# Designing a minibinder against a MOSC domain protein

The surface covered by the binder was rich in arginine and lysine, many of them on loops, with proline, cysteine and a few acidic and hydrophobic residues in between. It belonged to a MOSC domain-containing protein from Sphingomonadaceae, and the binder was a helical miniprotein of 63 residues. All structures and binding changes described here were computed, not measured.

Target sequence: MGTGRLIGIARRQRPRAPMEELRSVAVTAAAGVHGDFRGAVRPGKRPRRQVSLMEIESWRAALGELEVCGGLFGFEEPPWHARRANLLVEGLRFPRETGYVLAIGNTLRIAVTMECDPCSRMEEVAQGLKGALLPDWRGGVLGTVLDDGDIALGDEIRIER

Starting binder: GEEEERENYRLMYLEYLELHPEGPDYEDFKQALMHEMNVDPEDEEETKENFEEYLAFRRALQQ

Co-folded model of the target and the binder:
């Protein structure tokens, strides 16, 4: 089966805060990506989006469409974490469905719960970016933590059914 | 804690207001709420509660 690599880790401490890139981080069922405000388990609620993951290939495809359509007038290419995703993956195509598990490093397991649809905020990053991220689940996937783990750049990621 | 969570909602509501000065529709607001606050869009009770809080927040700023 296909195996990919974790090539980016980022988190955000609160709404409107900048994304912080990391070389490693703890990820737990209690808190999601540590230091990211979106991962906390709310009492009495079932979390659906503790961790977000994106394929670098999808990010590149979206930006490539903007260049073809003339959307980036002399601008620096936005970094992948402008997507505001937690984890960037290279070399593994996520199934375009839910109900499978992504295993990262030794012990981290994430149940994929839904597509991560782009929102209107992507237009603040670049004109047309929301539309470029809509096809083929380019915006990535969301999930919840099944098994805790420490992860680092370079870790292997694989699909478990 | 509770105080931090309350501030996070306030910041999210403020950002959402800036993007939608004419007012939200409920379905769009649910998407934003899921993305920013990890509220399950299928949880109708919580999503409606947060939407009413947002509308109250919006009204207060217009005074």
């Amino acid at each position: 089966m296909g195996t990919g690599r974790l090539i980016g880790i980022a988190r955000r401490q609160r709404p409107r805060a900048p994304m912080e890139e990391l070389r490693s981080v703890a990820v737990t069922a209690a808190a999601g990506v540590h230091g990211d405000f979106r991962g906390a388990v709310r009492p009495g609620k079932r979390p659906r989006r503790q961790v977000s993951l994106m394929e670098i290939e999808s990010w590149r495809a979206a930006l490539g469409e903007l260049e073809v359509c003339g959307g980036l007038f002399g601008f620096e290419e936005p970094p992948w974490h402008a997507r505001r995703a937690n984890l960037l993956v290279e070399g593994l195509r996520f199934p375009r469905e839910t109900g499978y598990v992504l295993a990262i490093g030794n012990t981290l397991r994430i149940a994929v719960t839904m597509e991560c649809d782009p929102c209107s905020r992507m237009e603040e990053v670049a004109q047309g970016l929301k539309g470029a991220l809509l096809p083929d689940w380019r915006g990535g996937v969301l999930g919840t933590v099944l098994d805790d783990g420490d992860i680092a750049l370079g870790d292997e990621i694989r699909i478990e059914r | 804690g509770e105080e931090e969570e309350r501030e996070n909602y306030r910041l999210m509501y403020l950002e959402y207001l800036e993007l939608h000065p004419e007012g939200p529709d409920y379905e769009d607001f649910k998407q934003a709420l899921m993305h920013e606050m990890n509220v399950d869009p299928e949880d109708e009770e919580e999503t409606k509660e947060n939407f009413e809080e947002y509308l109250a927040f919006r009204r207060a700023l217009q005074q």

Each design made one replacement in the running best, which at first was the starting binder.

## 1. Asn38Tyr

Binder Asn38, in the loop after the second helix, hydrogen-bonded to the backbone of target Arg38, Arg48 and Arg49 and rested against Arg49. With Asn38Tyr, predicted binding fell far below the running best.

The variant could not be placed reliably on the target. A bulky ring probably could not fit where the small amide had approached the backbone.

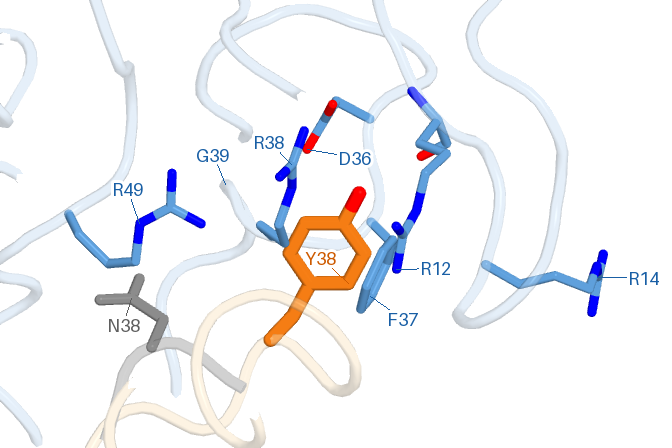
Asn38Tyr laid onto the earlier pose near target Phe37, Arg38 and Arg49, with the old side chain gray, the new one orange and target residues blue. Each close-up shows one of several predicted models, with close polar atoms joined by dashes; the text goes by what most predictions agree on, which may be fewer bonds.

## 2. Met37His

Binder Met37, in the same loop, only grazed target Phe37 and Arg42. The Met37His variant roughly matched the running best in computed affinity and was not kept.

Histidine merely brushed Arg42, and contacts elsewhere were both gained and lost. Neither side chain seemed to contribute much.

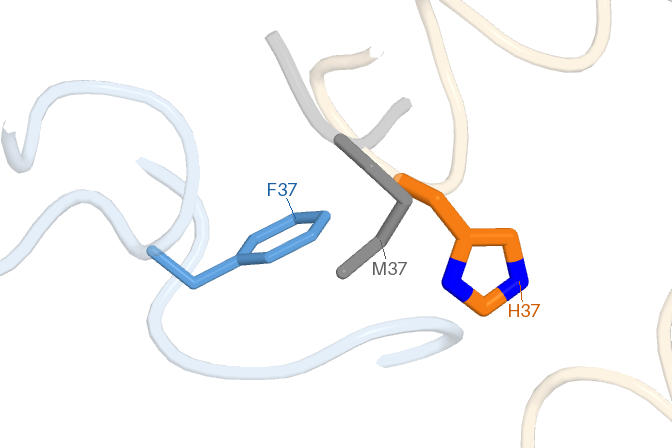
Met37His beside target Phe37.

## 3. Glu36Ala

Binder Glu36, on the second helix, formed salt bridges with target Arg12, Arg84 and Arg121. After Glu36Ala, modelled binding deteriorated.

No dependable arrangement of the complex emerged. Alanine presumably left this cluster of positive charges without its acidic partner.

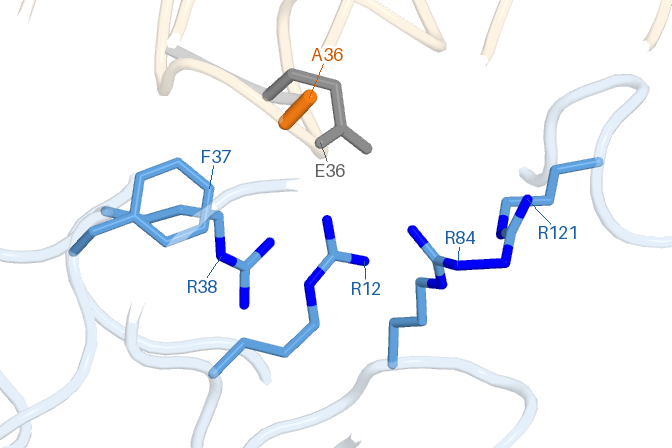
Glu36Ala with target Arg12, Arg84 and Arg121.

## 4. Glu36Arg

Glu36Arg put a long, basic side chain in place of the same arginine-bound glutamate. Predicted binding was greatly diminished by it.

The binder's position was again uncertain. Beyond removing the attraction, as alanine had, arginine probably added repulsion and crowding, which would explain the larger loss.

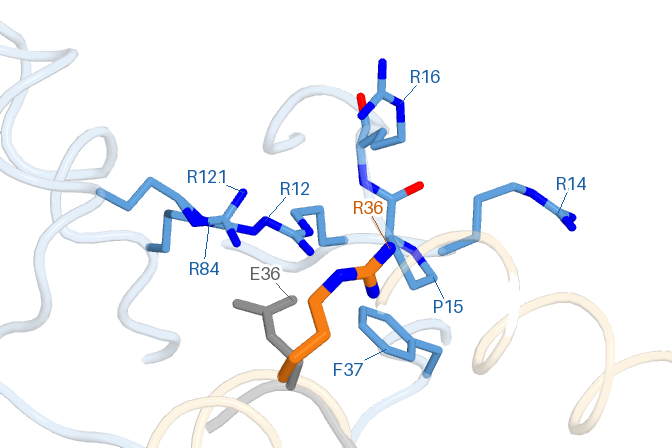
Glu36Arg laid onto the earlier pose near target Arg12, Arg84 and Arg121.

## 5. Ala32Val

Binder Ala32, on the second helix, had no consistent contact with the target. Ala32Val raised predicted binding, and this design became the running best.

Valine lay against target Cys119 and Arg121, suggesting that its branched side chain filled space that alanine could not reach. Among other shifts, binder Gln31 gained contact with target Asp117, while binder Glu5 lost its salt bridge to target Arg42.

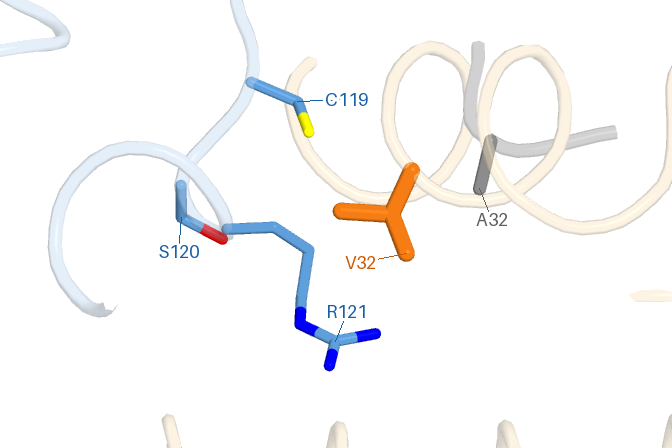
Ala32Val with target Cys119, Ser120 and Arg121.

## 6. Glu36Lys

Glu36Lys reversed the charge of the binder glutamate that paired with target Arg12, Arg84 and Arg121. Computed affinity decreased sharply relative to the running best.

No trustworthy pose was found. With lysine faring like arginine, the likely problem was positive charge itself, more than a particular side-chain shape.

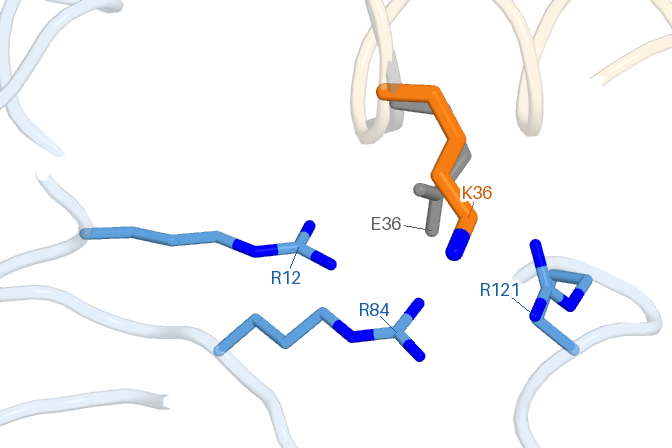
Glu36Lys laid onto the earlier pose near target Arg12, Arg84 and Arg121.

## 7. Leu19Ala

Binder Leu19, on the first helix, leaned on target Ser120 and Arg121. Modelled binding declined after Leu19Ala.

Alanine made only glancing contact with target Arg121 and Glu124. The binder's first helix gained some packing against target Pro15 and Arg16, but this apparently did not make up for leucine's nonpolar bulk.

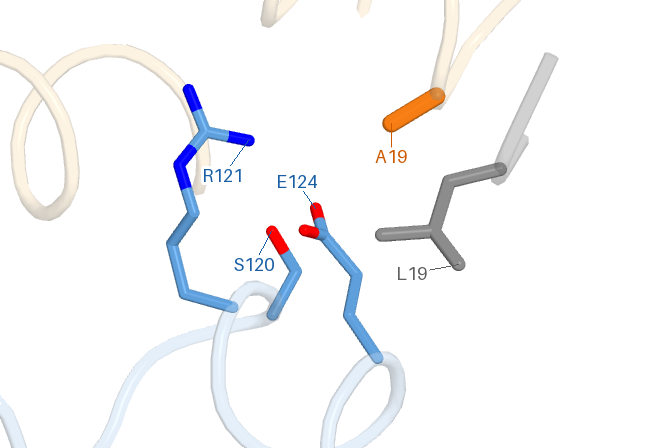
Leu19Ala with target Ser120, Arg121 and Glu124.

## 8. Asp43Glu

Binder Asp43, in the loop before the third helix, formed a salt bridge with target Lys45. Asp43Glu lengthened the side chain by a methylene group, and predicted binding was severely reduced.

The complex could not be modelled with confidence, so no contacts explained the loss. Since the charge was unchanged, aspartate's shorter reach or its influence on loop shape may have mattered.

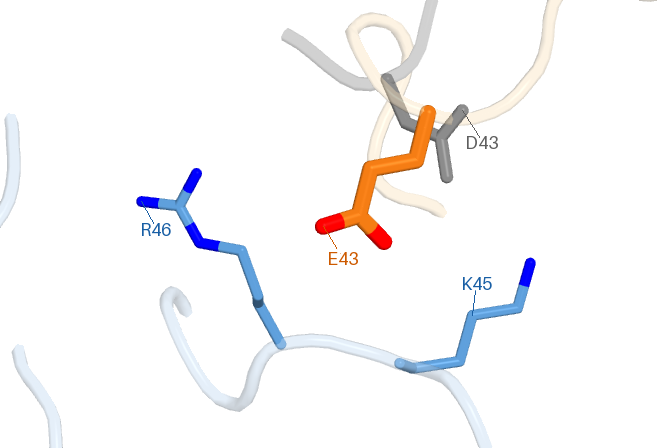
Asp43Glu with target Lys45 and Arg46.

## 9. Leu11Phe

Binder Leu11, on the first helix, sat against target Arg16. Leu11Phe left predicted binding about level with the running best and was not carried forward.

Phenylalanine made the same contact. Either hydrophobic side chain could apparently cover the nonpolar part of this arginine.

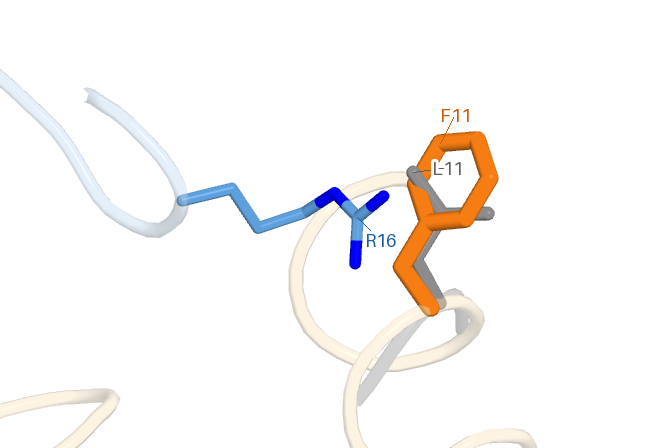
Leu11Phe beside target Arg16.

## 10. His35Asn

Binder His35, on the second helix, hydrogen-bonded to the backbone of target Asp117 and touched Cys119. The His35Asn variant had increased computed affinity and became the running best, retaining Val32.

Asparagine preserved those contacts and added a hydrogen bond to target Arg83 and a backbone hydrogen bond with target Arg38. Its compact amide, able both to donate and to accept, probably suited this polar site, although binder Asn38 lost hydrogen bonds nearby.

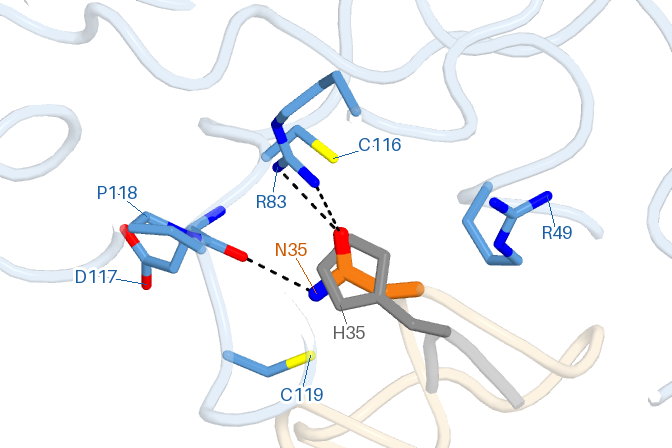
His35Asn with target Arg83, Asp117 and Cys119.

## 11. Glu42Leu

Binder Glu42, in the loop before the third helix, formed a salt bridge with target Arg48. After Glu42Leu, modelled binding deteriorated greatly.

Leucine hardly reached Arg48. Losing the charge pairing, and lowering the loop's negative charge opposite a basic surface, was the likely cost.

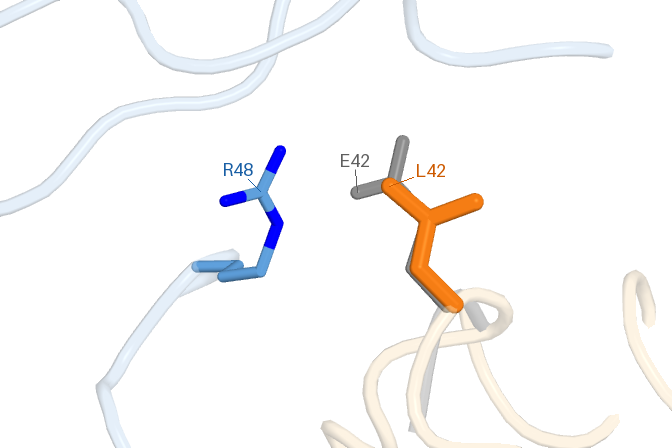
Glu42Leu beside target Arg48.

## 12. Asn35Gln

Binder Asn35 hydrogen-bonded with target Arg38, Arg83 and Asp117 and touched Cys119. Asn35Gln extended its amide by a carbon, and predicted binding was weakened.

Glutamine hydrogen-bonded to target Arg38 but lost the other partners. Like histidine, it was larger than asparagine and missed Arg83, suggesting that the site required the right reach as well as polarity.

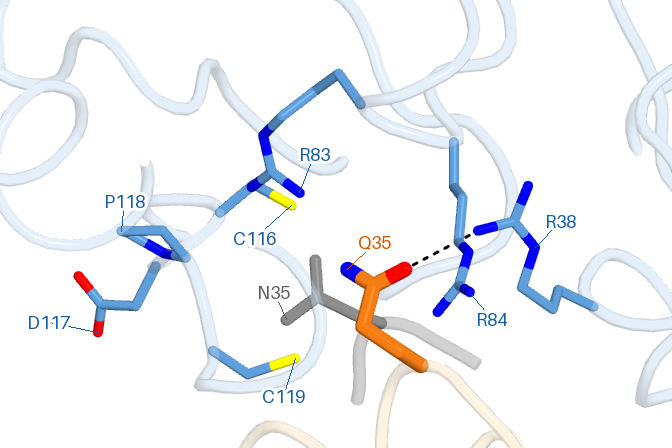
Asn35Gln with target Arg38, Arg83, Asp117 and Cys119.

## 13. Gln31Tyr

Binder Gln31, on the second helix, rested on target Asp117 and Cys119. With Gln31Tyr, predicted binding was essentially flat, and the running best stood.

Tyrosine kept both contacts and added a hydrogen bond to Asp117. Such a bond may gain little when its partners could otherwise bond to water.

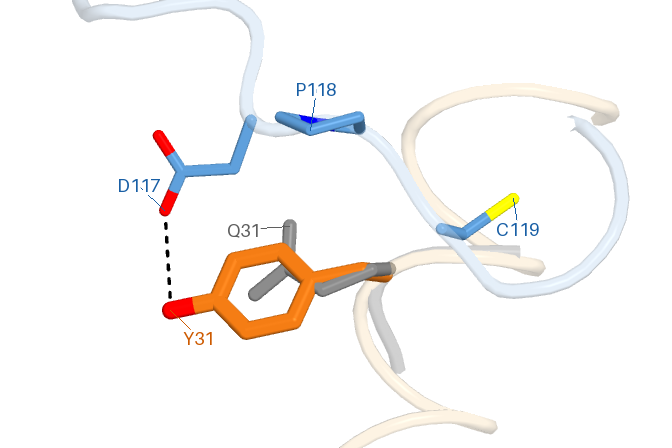
Gln31Tyr with target Asp117, Pro118 and Cys119.

## 14. Glu15Gln

Binder Glu15, on the first helix, formed salt bridges with target Arg12 and Arg121, hydrogen-bonded to the backbone of Arg16, and lay against Arg16 and Arg121. The Glu15Gln variant was close to the running best in computed affinity and was not adopted.

Glutamine hydrogen-bonded to Arg16 and Arg121 and still packed against Arg16. Neutral polar contacts seemed sufficient here, so not every salt bridge was indispensable.

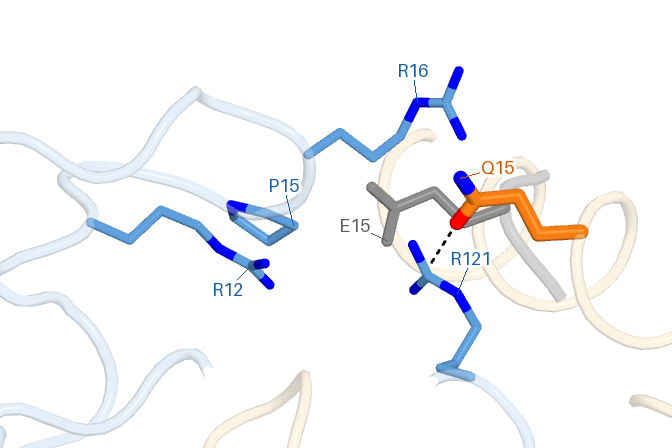
Glu15Gln with target Arg12, Arg16 and Arg121.

## 15. Met12Phe

Binder Met12, on the first helix, touched target Pro15. Modelled binding improved after Met12Phe, which joined Val32 and Asn35 in the running best.

Phenylalanine met the same proline, and aromatic rings often stack well on proline rings. The cause remained uncertain, because binder Glu15 also gained a salt bridge to target Arg84, while binder Leu19 and Asp28 lost contacts with target Ser120.

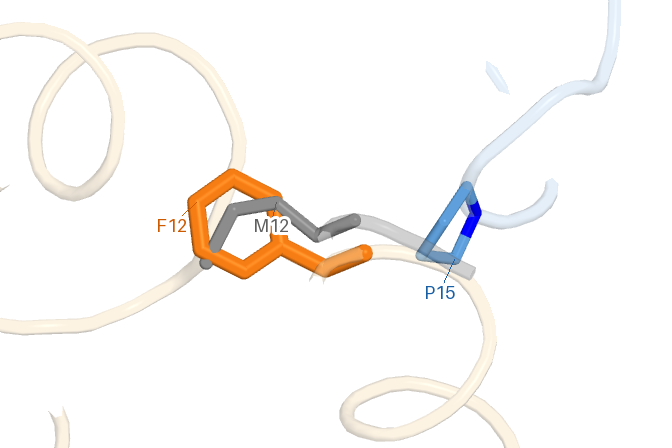
Met12Phe beside target Pro15.

## 16. Leu19Glu

Binder Leu19 now lay against target Arg121 and Glu124. Leu19Glu introduced an acid there, and predicted binding was diminished by it.

Glutamate packed and formed a salt bridge with Arg121 but lost contact with Glu124, whose like charge may have repelled it. Together with the alanine result, this suggested a preference for a sizeable nonpolar side chain.

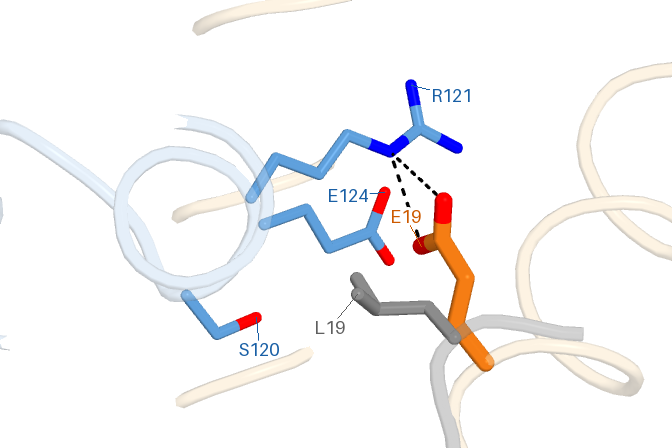
Leu19Glu with target Ser120, Arg121 and Glu124.

## The best design and the target's preferences

The best design overall was Met12Phe/Ala32Val/His35Asn. It had a confidently modelled interface and was predicted to bind far better than the starting binder.

Final binder: GEEEERENYRLFYLEYLELHPEGPDYEDFKQVLMNEMNVDPEDEEETKENFEEYLAFRRALQQ

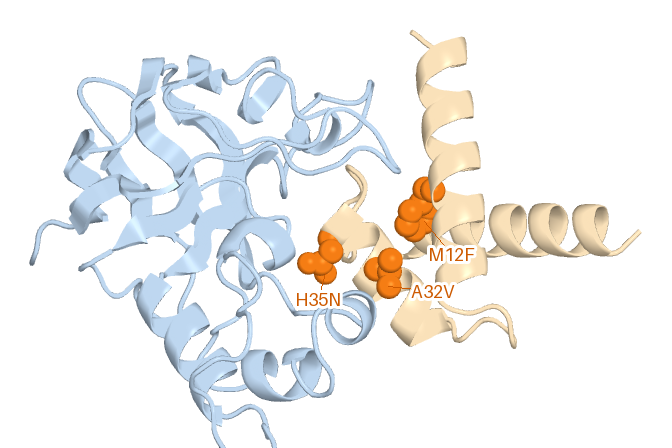
The whole final complex, with the target pale blue, the binder pale orange and the side chains that differ from the start as orange spheres.

The predictions favored acids opposite the target's basic residues: binder Glu36 at the cluster around Arg84 and Arg121, binder Glu42 at Arg48, and binder Asp43 at Lys45. They also favored short amides at binder position 35, against target Arg83 and Asp117, and at position 38, against the target's loop backbone.

Around these polar anchors, nonpolar packing was preferred, with binder Phe12 on target Pro15, Val32 on Cys119, and Leu19 on Arg121 and Glu124. Binder positions 11, 15, 31 and 37 each tolerated the one alternative tried.

The predictions argued against losing the acid at binder position 36 or 42, and especially against a positive charge at 36. They also disfavored a bulky ring at 38, a tiny or acidic residue at 19, and lengthening Asn35 or Asp43, even with the functional group unchanged.